# Mutating a nanobody against a Sel1 repeat family protein

The target was a Sel1 repeat family protein from a Gammaproteobacteria bacterium.

Target sequence: MSAVAAPEQQVTVDLAGLQRNAQAGDRMAQYNLGVLCETGRHGVPMDKAEAVRWYRKSAEQGYENAQYNLGVLYLRGEGVEENREAALHWLGLAADQLNPAAISALEKLGVQKPDPDGE

Starting nanobody sequence: QVQLQESGGGLVQAGGSLRLSCAASGRTSSIVFMGWFRQAPGTEREFVAAINWSDGRTYYADSVKGRFTISIDKAKNTVYLQMNSLKPEDTAVYYCAAYVRKSPTEYRFYWGQGTQVTVSS

Computed backbone of the complex, before any changes:
Amino acid sequence: MSAVAAPEQQVTVDLAGLQRNAQAGDRMAQYNLGVLCETGRHGVPMDKAEAVRWYRKSAEQGYENAQYNLGVLYLRGEGVEENREAALHWLGLAADQLNPAAISALEKLGVQKPDPDGE
Amino acid sequence: QVQLQESGGGLVQAGGSLRLSCAASGRTSSIVFMGWFRQAPGTEREFVAAINWSDGRTYYADSVKGRFTISIDKAKNTVYLQMNSLKPEDTAVYYCAAYVRKSPTEYRFYWGQGTQVTVSS
């Protein structure tokens, strides 16, 4: 099944359904609602703190895209106070699941780390 | 504490195939995943493919999906990259990487020395 992922396309969002599923614990719905809160699209006011709350619920259920987004928000201090340790935690969990954006982010952040124990 | 030794690079015509190998030694029990990155002159190193060490799940960059296959032989602590339908754009130094996570906030990438892959038209 082919997916159409372009955010600029005309896509009708069943916001009430999405909210209902997110409240019921559906981790993909929680992630999607987080994205809408972060971007302020489809009639959802932009609210990055609310995005963080939805992403966290999704991330705690192991949804790797939410783990990545939450990690980035912690790195930037968007919707939540900047916290590098929290960012590394969530990015690490996403990378453990082979999320490619998280892998790339950790690789780039690793350039800044002190040398660990050697031989 | 993880050492990586790559092999299998070389020169190949467009449309051809190569198989890269990367043997891991040292403290391999803490490896979460292994994979391949590549770097062409004047560019940033980019992700190619990865395989989870414990369960064998794989992930591929979009540019190589359907052409490259990553696999693992746990008995030999070796990861392979089968590269088919090669294009001149695949020309790069290919680096084997091992990702080790020591704690929730402490991680490390270990790198091989790189092996040149050159695809001629």

All structures and outcomes here are computed predictions, and none has been tested by experiment.

## CDR3 and CDR2 around the target's Asp96

The first mutant changed Arg101 to Phe and Pro104 to Leu, both in the nanobody's CDR3 loop. Predicted binding was reduced relative to the starting design, which remained the reference, meaning the best design so far. Arg101 had formed a salt bridge with the target's Asp96 and a hydrogen bond to the backbone of its Gly92, while Pro104 only grazed the same helix. The mutant could not be placed reliably on the target. Phenylalanine can make neither of arginine's bonds, a plausible cause, although the proline change may also have mattered.

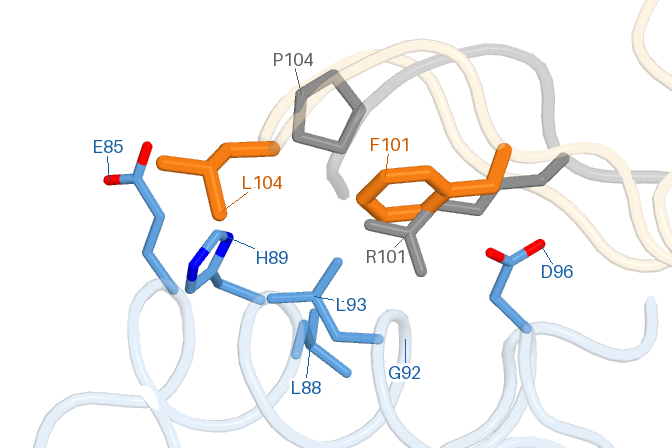
Arg101 to Phe and Pro104 to Leu near target His89, Gly92 and Asp96, with old side chains in gray, new ones in orange and target residues in blue. The close-ups each come from a single predicted structure, whose polar contacts are dashed; the description keeps to bonds found in a majority of the models.

Pairing Arg101 to Phe with Ala50 to Gly, in CDR2, was predicted to be damaging. Ala50 had made only glancing contact with the target's Leu98, and the mutant had no dependable binding position. The mutation shared with the first mutant cast suspicion on position 101, though glycine could also have loosened CDR2.

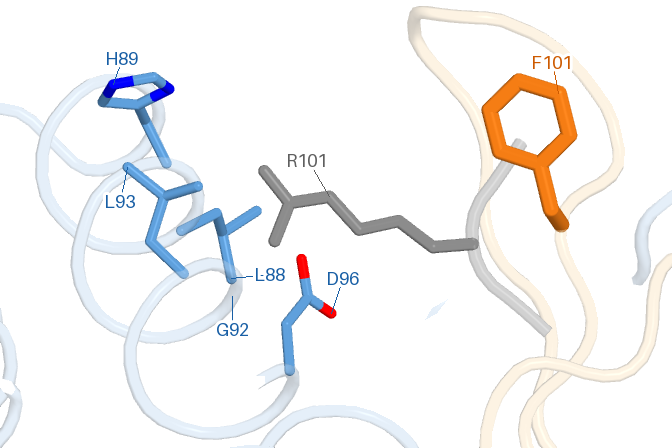
Arg101 to Phe, laid onto the reference pose, beside target Gly92, Leu93 and Asp96.

With Arg101 to Lys, Arg108 to Phe and Phe109 to Trp, all in CDR3, predicted binding was reduced. Phe109 had rested against the target's Ile103, Leu106 and Glu107, whereas Arg108 hardly reached its Asp115. No convincing complex emerged. Lysine keeps a positive charge but lacks arginine's broad hydrogen-bonding group, and tryptophan needs more room than phenylalanine, but the separate effects could not be told apart.

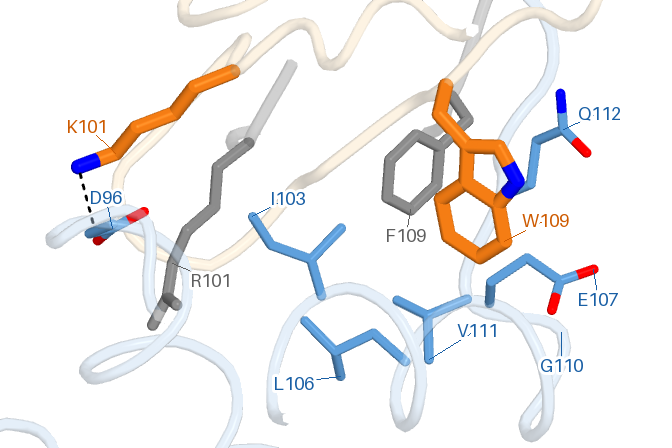
Phe109 to Trp and Arg101 to Lys with target Asp96, Ile103, Leu106 and Glu107.

Asn52 to Arg in CDR2, together with Lys102 to Arg in CDR3, was predicted to be advantageous, and this mutant became the reference. Asn52 had scarcely met the target, but the longer arginine hydrogen-bonded to the backbone of target Asp96 and lay against Leu98. Position 102 lost its salt bridge to target Asp117, while the nanobody's Pro104 gained contact with target His89. The new contacts suggested that Arg52 supplied the benefit, though it was not tested alone.

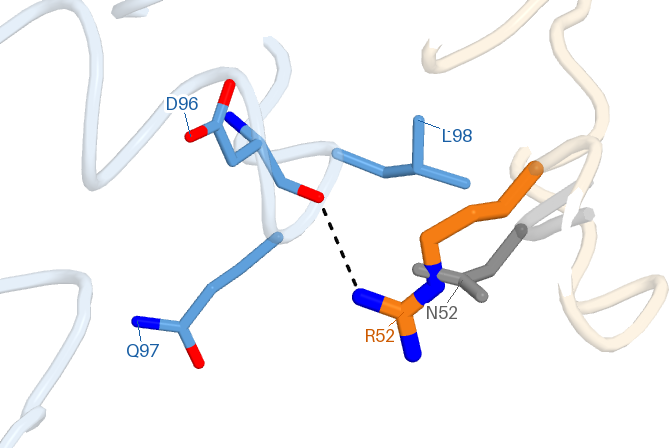
Asn52 to Arg beside target Asp96, Gln97 and Leu98.

## CDR3 along the target's helices

The single CDR3 mutation Tyr99 to Glu was predicted to be severely damaging. The tyrosine had packed against the target's Leu106, and with glutamate the nanobody found no reliable position. Replacing a large ring with a carboxylate probably removed useful hydrophobic contact, and it may also have brought a negative charge too near the target's Asp96.

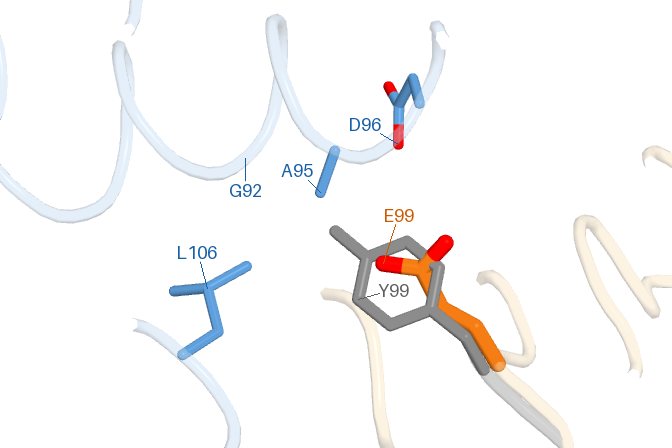
Tyr99 to Glu, laid onto the reference pose, among target Gly92, Ala95, Asp96 and Leu106.

Changing Glu106 to Gln in CDR3 left predicted binding essentially unchanged, and the reference was kept. The glutamate had only brushed the target's Lys113, and the glutamine made no lasting contact. A negative charge at this peripheral position apparently contributed little.

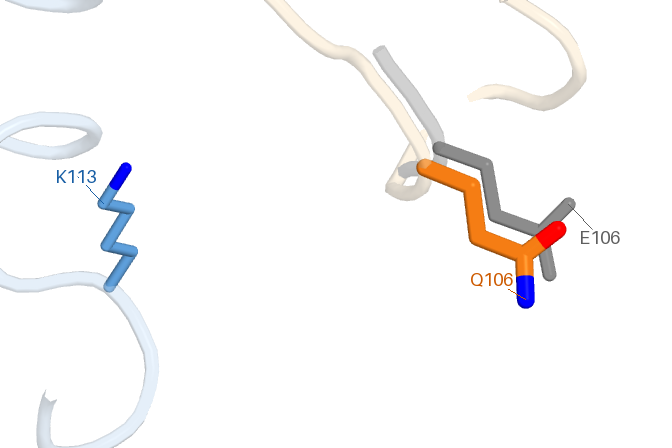
Glu106 to Gln near target Lys113.

The next mutant combined Arg102 to Leu, Pro104 to Ser and Thr105 to Asn in CDR3. Predicted binding improved, and all three were carried forward. Where proline had simply leaned on the target's His89, Ser104 hydrogen-bonded to it through its own backbone. Asn105 kept threonine's contact with target Glu85 and also reached His89. Leu102 had no steady partner, but the arginine had offered little contact either. Removing proline frees a backbone NH and lets a loop adopt other shapes, which may have helped this one fit the helix.

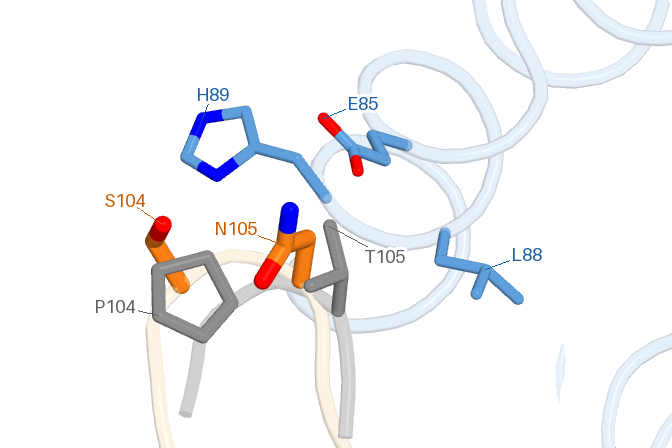
Thr105 to Asn and Pro104 to Ser against target Glu85, Leu88 and His89.

## CDR1 and its neighbouring loops

Val32 to Leu and Phe33 to Ile in CDR1, with Arg57 to His in CDR2, sharply reduced predicted binding. In the reference, Val32 touched target Asp96, Phe33 covered target Leu98 and Ile103, and Arg57 formed a salt bridge with target Glu64. The mutant gave no trustworthy arrangement to compare. Both hydrophobic fit and a charge pair were disturbed, so no one mutation could be blamed.

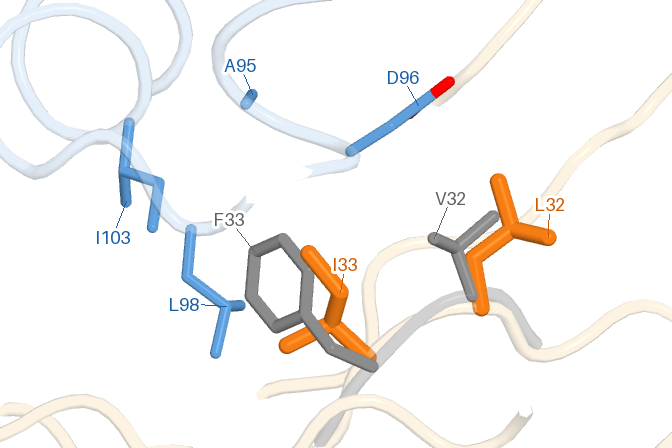
Phe33 to Ile and Val32 to Leu, laid onto the reference pose, by target Asp96, Leu98 and Ile103.

A CDR3 mutant carrying Ser104 to Arg, Arg108 to Ser and Phe109 to Tyr was predicted to be highly damaging. Ser104 had bonded to target His89, Arg108 had by now paired with target Glu119, and Phe109 sat against target Leu106 and Glu107. The new complex was too uncertain to read. Crowding at position 104 or the loss of charge at 108 could have been responsible, and the tyrosine's own effect could not be judged.

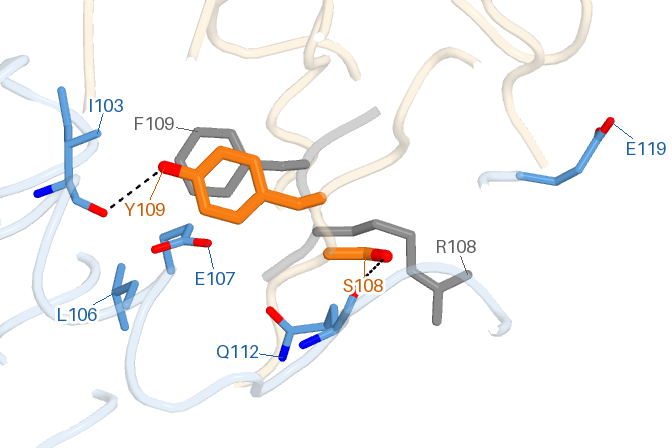
Phe109 to Tyr and Arg108 to Ser with target Leu106, Glu107 and Glu119.

When Arg101 to Phe was made alone in CDR3, predicted binding was greatly reduced. In this reference the arginine hydrogen-bonded to the target's His89, lay along Gly92 and Leu93, and formed its salt bridge with Asp96. With phenylalanine there was no credible placement. This isolated the mutation shared by the first two mutants, and suggested that a bulky ring could not stand in for a long, charged hydrogen-bond donor.

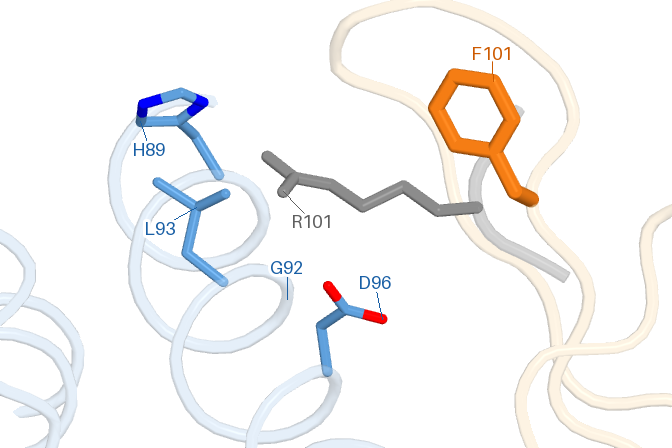
Arg101 to Phe beside target His89, Gly92, Leu93 and Asp96.

## Around the target's Leu98 loop

Arg52 to Lys and Tyr59 to Ile in CDR2, plus Tyr99 to Ser in CDR3, were predicted to be damaging as a set. Lys52 kept the contacts with target Asp96 and Leu98, and Ile59 those with target Leu98 and Pro100. Ser99, however, lost tyrosine's hydrogen bonds to target Gly92 and Asp96 and its packing against Leu106. The nanobody shifted, gaining some contacts but losing others, including the salt bridge from its Arg45 to target Glu107. Shrinking residue 99 seemed the likeliest cause.

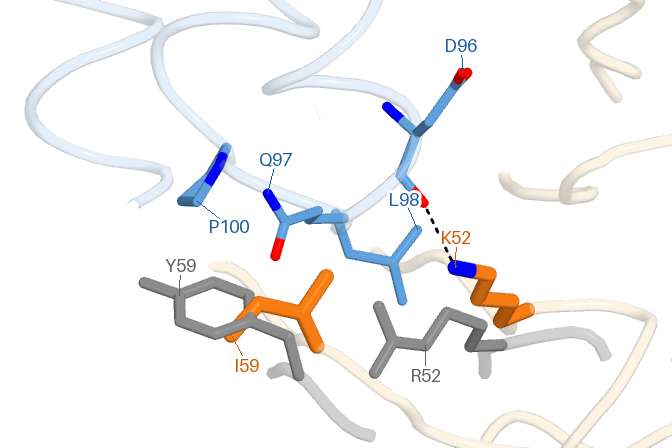
Arg52 to Lys and Tyr59 to Ile near target Asp96, Leu98 and Pro100.

For Phe33 to His in CDR1 with Tyr59 to Trp in CDR2, predicted binding was much reduced. Both original rings had touched the target's Leu98, with Phe33 also reaching its Ile103 and Tyr59 its Pro100. No well-defined complex remained. Histidine may have been too polar for this hydrophobic patch, or tryptophan too large beside the loop.

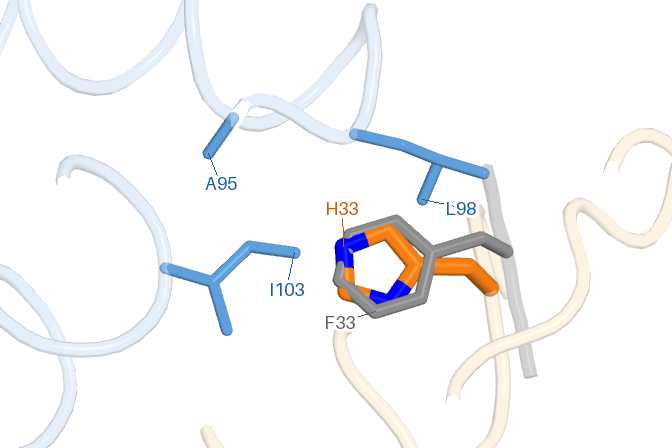
Phe33 to His facing target Ala95, Leu98 and Ile103.

On its own, Tyr59 to Arg in CDR2 was predicted to be advantageous, and it joined the reference. Arginine preserved the packing against target Leu98 and Pro100 while adding a salt bridge to Glu64 and a hydrogen bond to the Leu98 backbone. Its hydrocarbon stem apparently did the ring's job while its charged tip found new partners. The nanobody's Phe33, Phe37 and Phe47 also gained hydrophobic contacts, although its Tyr99 and Arg101 gave up some interactions.

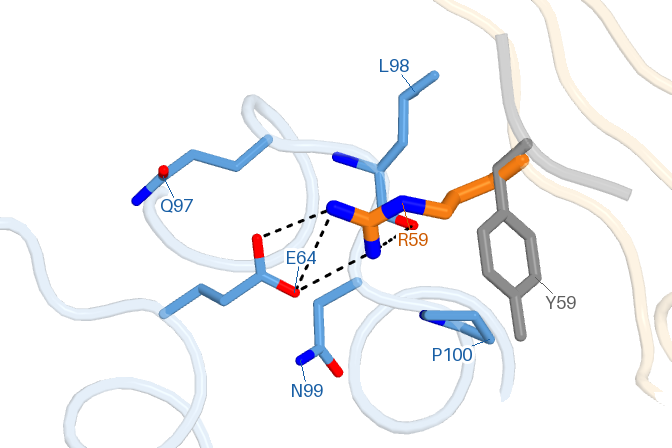
Tyr59 to Arg with target Glu64, Leu98 and Pro100.

Combining Phe33 to Tyr in CDR1 with Arg101 to Gln in CDR3 was predicted to be very damaging. Phe33 had nestled among target Ala95, Leu98 and Ile103, and Arg101 had held target Gly92 and Asp96. The mutant's position could not be established. Glutamine cannot form a salt bridge, and tyrosine may have pushed a hydroxyl into nonpolar surroundings, so either could explain the loss.

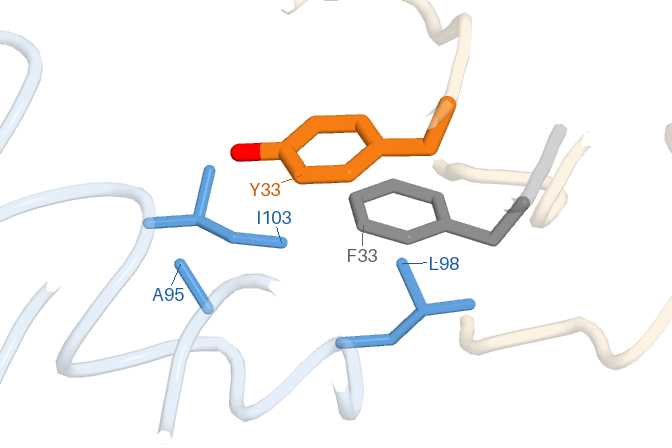
Phe33 to Tyr among target Ala95, Leu98 and Ile103.

## The target's Leu106 helix and the adjoining loop

Arg57 to Met in CDR2 came with Glu106 to Ser and Phe109 to Tyr in CDR3. Predicted binding improved, making this the new reference. Tyr109 retained the ring's contacts with target Leu106 and Glu107 and added a hydrogen bond to the backbone of Ile103. Met57 gave up a salt bridge to target Glu64 and only skimmed Gln97 and Leu98, while the nanobody's residue 106 still had no steady partner. The added hydrogen bond was the most visible gain, though not isolated. It also suggested that the earlier mutant containing Tyr109 had suffered from its other mutations.

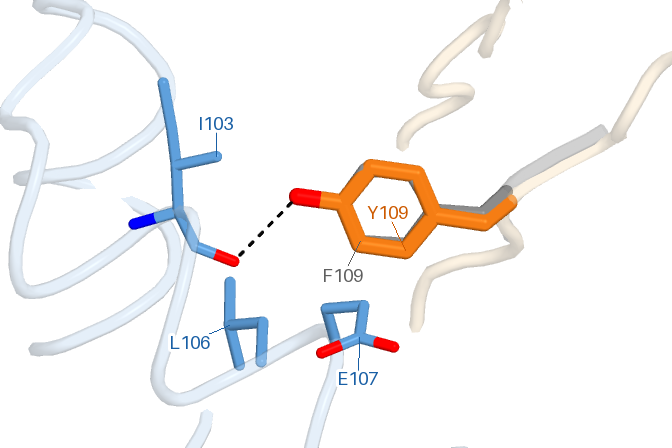
Phe109 to Tyr against target Ile103, Leu106 and Glu107.

Arg52 to Ile in CDR2, with Tyr99 to Phe and Tyr107 to Thr in CDR3, strongly reduced predicted binding. Ile52 still touched target Leu98 but lost the hydrogen bond to the Asp96 backbone. Tyr107 had packed against target Leu106 and bonded to the backbones of Leu106 and Gly110, whereas the short threonine hardly reached that helix. Phe99 kept contact with target Leu106 and added Ala95. The nanobody's framework residues Phe37, Arg45 and Phe47 also lost contacts. The changes at 52 and 107 therefore looked the most costly.

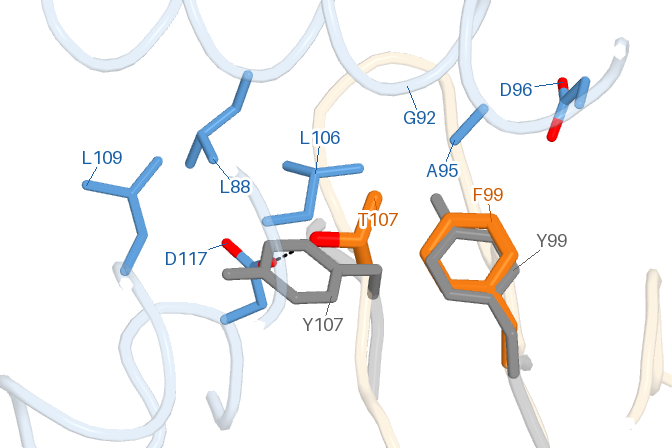
Tyr107 to Thr and Tyr99 to Phe near target Leu88, Ala95 and Leu106.

A mutant with Arg59 to Lys in CDR2 and Tyr109 to Phe in CDR3 was predicted to be damaging. Lysine kept the salt bridge to target Glu64 and the packing against Leu98 and Pro100. Phenylalanine stayed against target Leu106 and Glu107 but lost the bond to the Ile103 backbone. This supported a role for the tyrosine hydroxyl, although lysine may also have been a poorer fit than arginine.

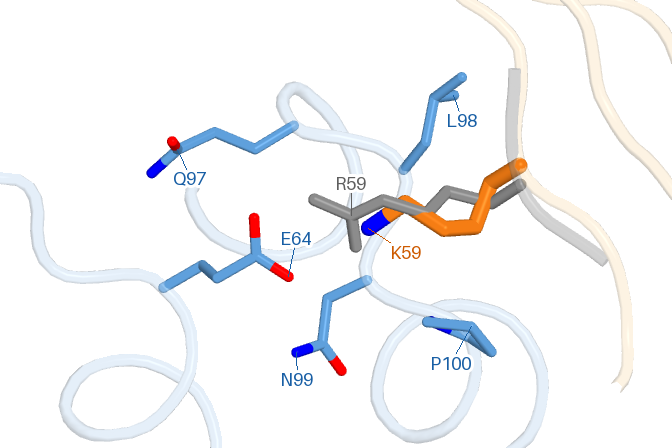
Arg59 to Lys beside target Glu64, Leu98 and Pro100.

Phe33 to Leu, alone in CDR1, was predicted to be severely damaging. Phenylalanine had spanned target Ala95, Leu98 and Ile103, but leucine reached only Leu98. The nanobody's Ala50 and Asn105 also lost their packing against target Leu98 and Leu88, respectively. Being hydrophobic was apparently not enough here without the ring's size and shape.

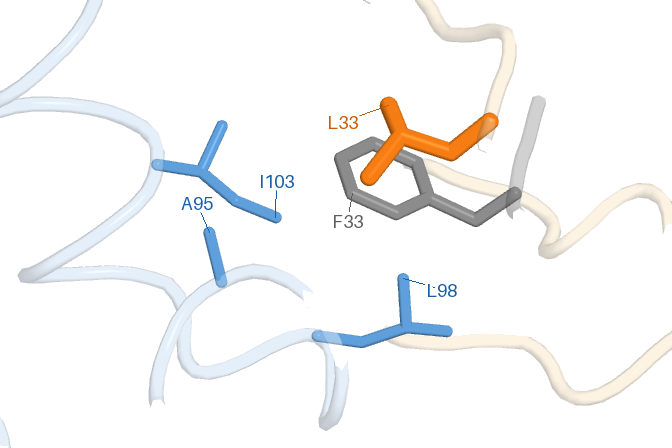
Phe33 to Leu with target Ala95, Leu98 and Ile103.

## The interface as a whole

The best design was the last reference, whose predicted binding was greatly improved over the start. It carried Asn52 to Arg, Arg57 to Met, Tyr59 to Arg, Lys102 to Leu, Pro104 to Ser, Thr105 to Asn, Glu106 to Ser and Phe109 to Tyr, and its interface was modelled with confidence.

Final nanobody sequence: QVQLQESGGGLVQAGGSLRLSCAASGRTSSIVFMGWFRQAPGTEREFVAAIRWSDGMTRYADSVKGRFTISIDKAKNTVYLQMNSLKPEDTAVYYCAAYVRLSSNSYRYYWGQGTQVTVSS

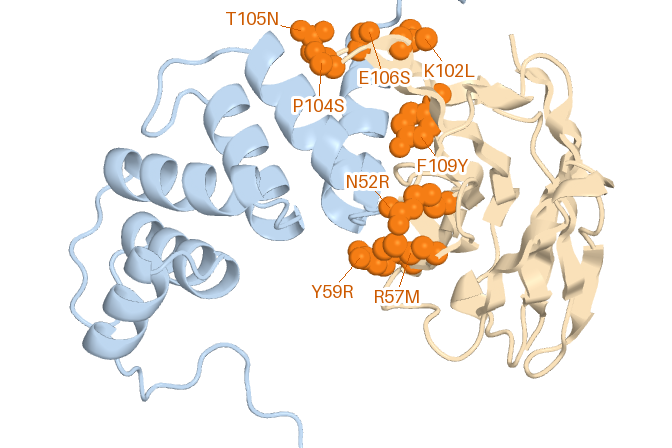
The final complex, with the target in pale blue, the nanobody in pale orange and side chains that differ from the start as orange spheres.

The predictions favored a binder that covered the target's hydrophobic residues with aromatic rings: Phe33 on target Ala95, Leu98 and Ile103, and tyrosines at 99, 107 and 109 around target Leu106. Tyr107 and Tyr109 also hydrogen-bonded to the target's backbone. The framework extended this surface through Phe37, Phe47 and Trp111, with Arg45 pairing with target Glu107, though none of these was mutated.

Around that patch, the predictions favored arginines that could both pack and make polar bonds: Arg101 with target Asp96, Arg59 with target Glu64 and, less certainly, Arg52 with the backbone of target Asp96. Small polar residues at 104 and 105 appeared to suit the surface near target His89, while binder positions 57, 102 and 106 could do without their charges.

The clearest things to avoid, each predicted to be very damaging alone, were leucine at 33, glutamate at 99 and phenylalanine at 101. Every mutant that replaced Phe33 or Arg101 had reduced predicted binding, as did the one that shortened Tyr107. The favored designs kept those residues and added hydrogen bonds or a salt bridge around them.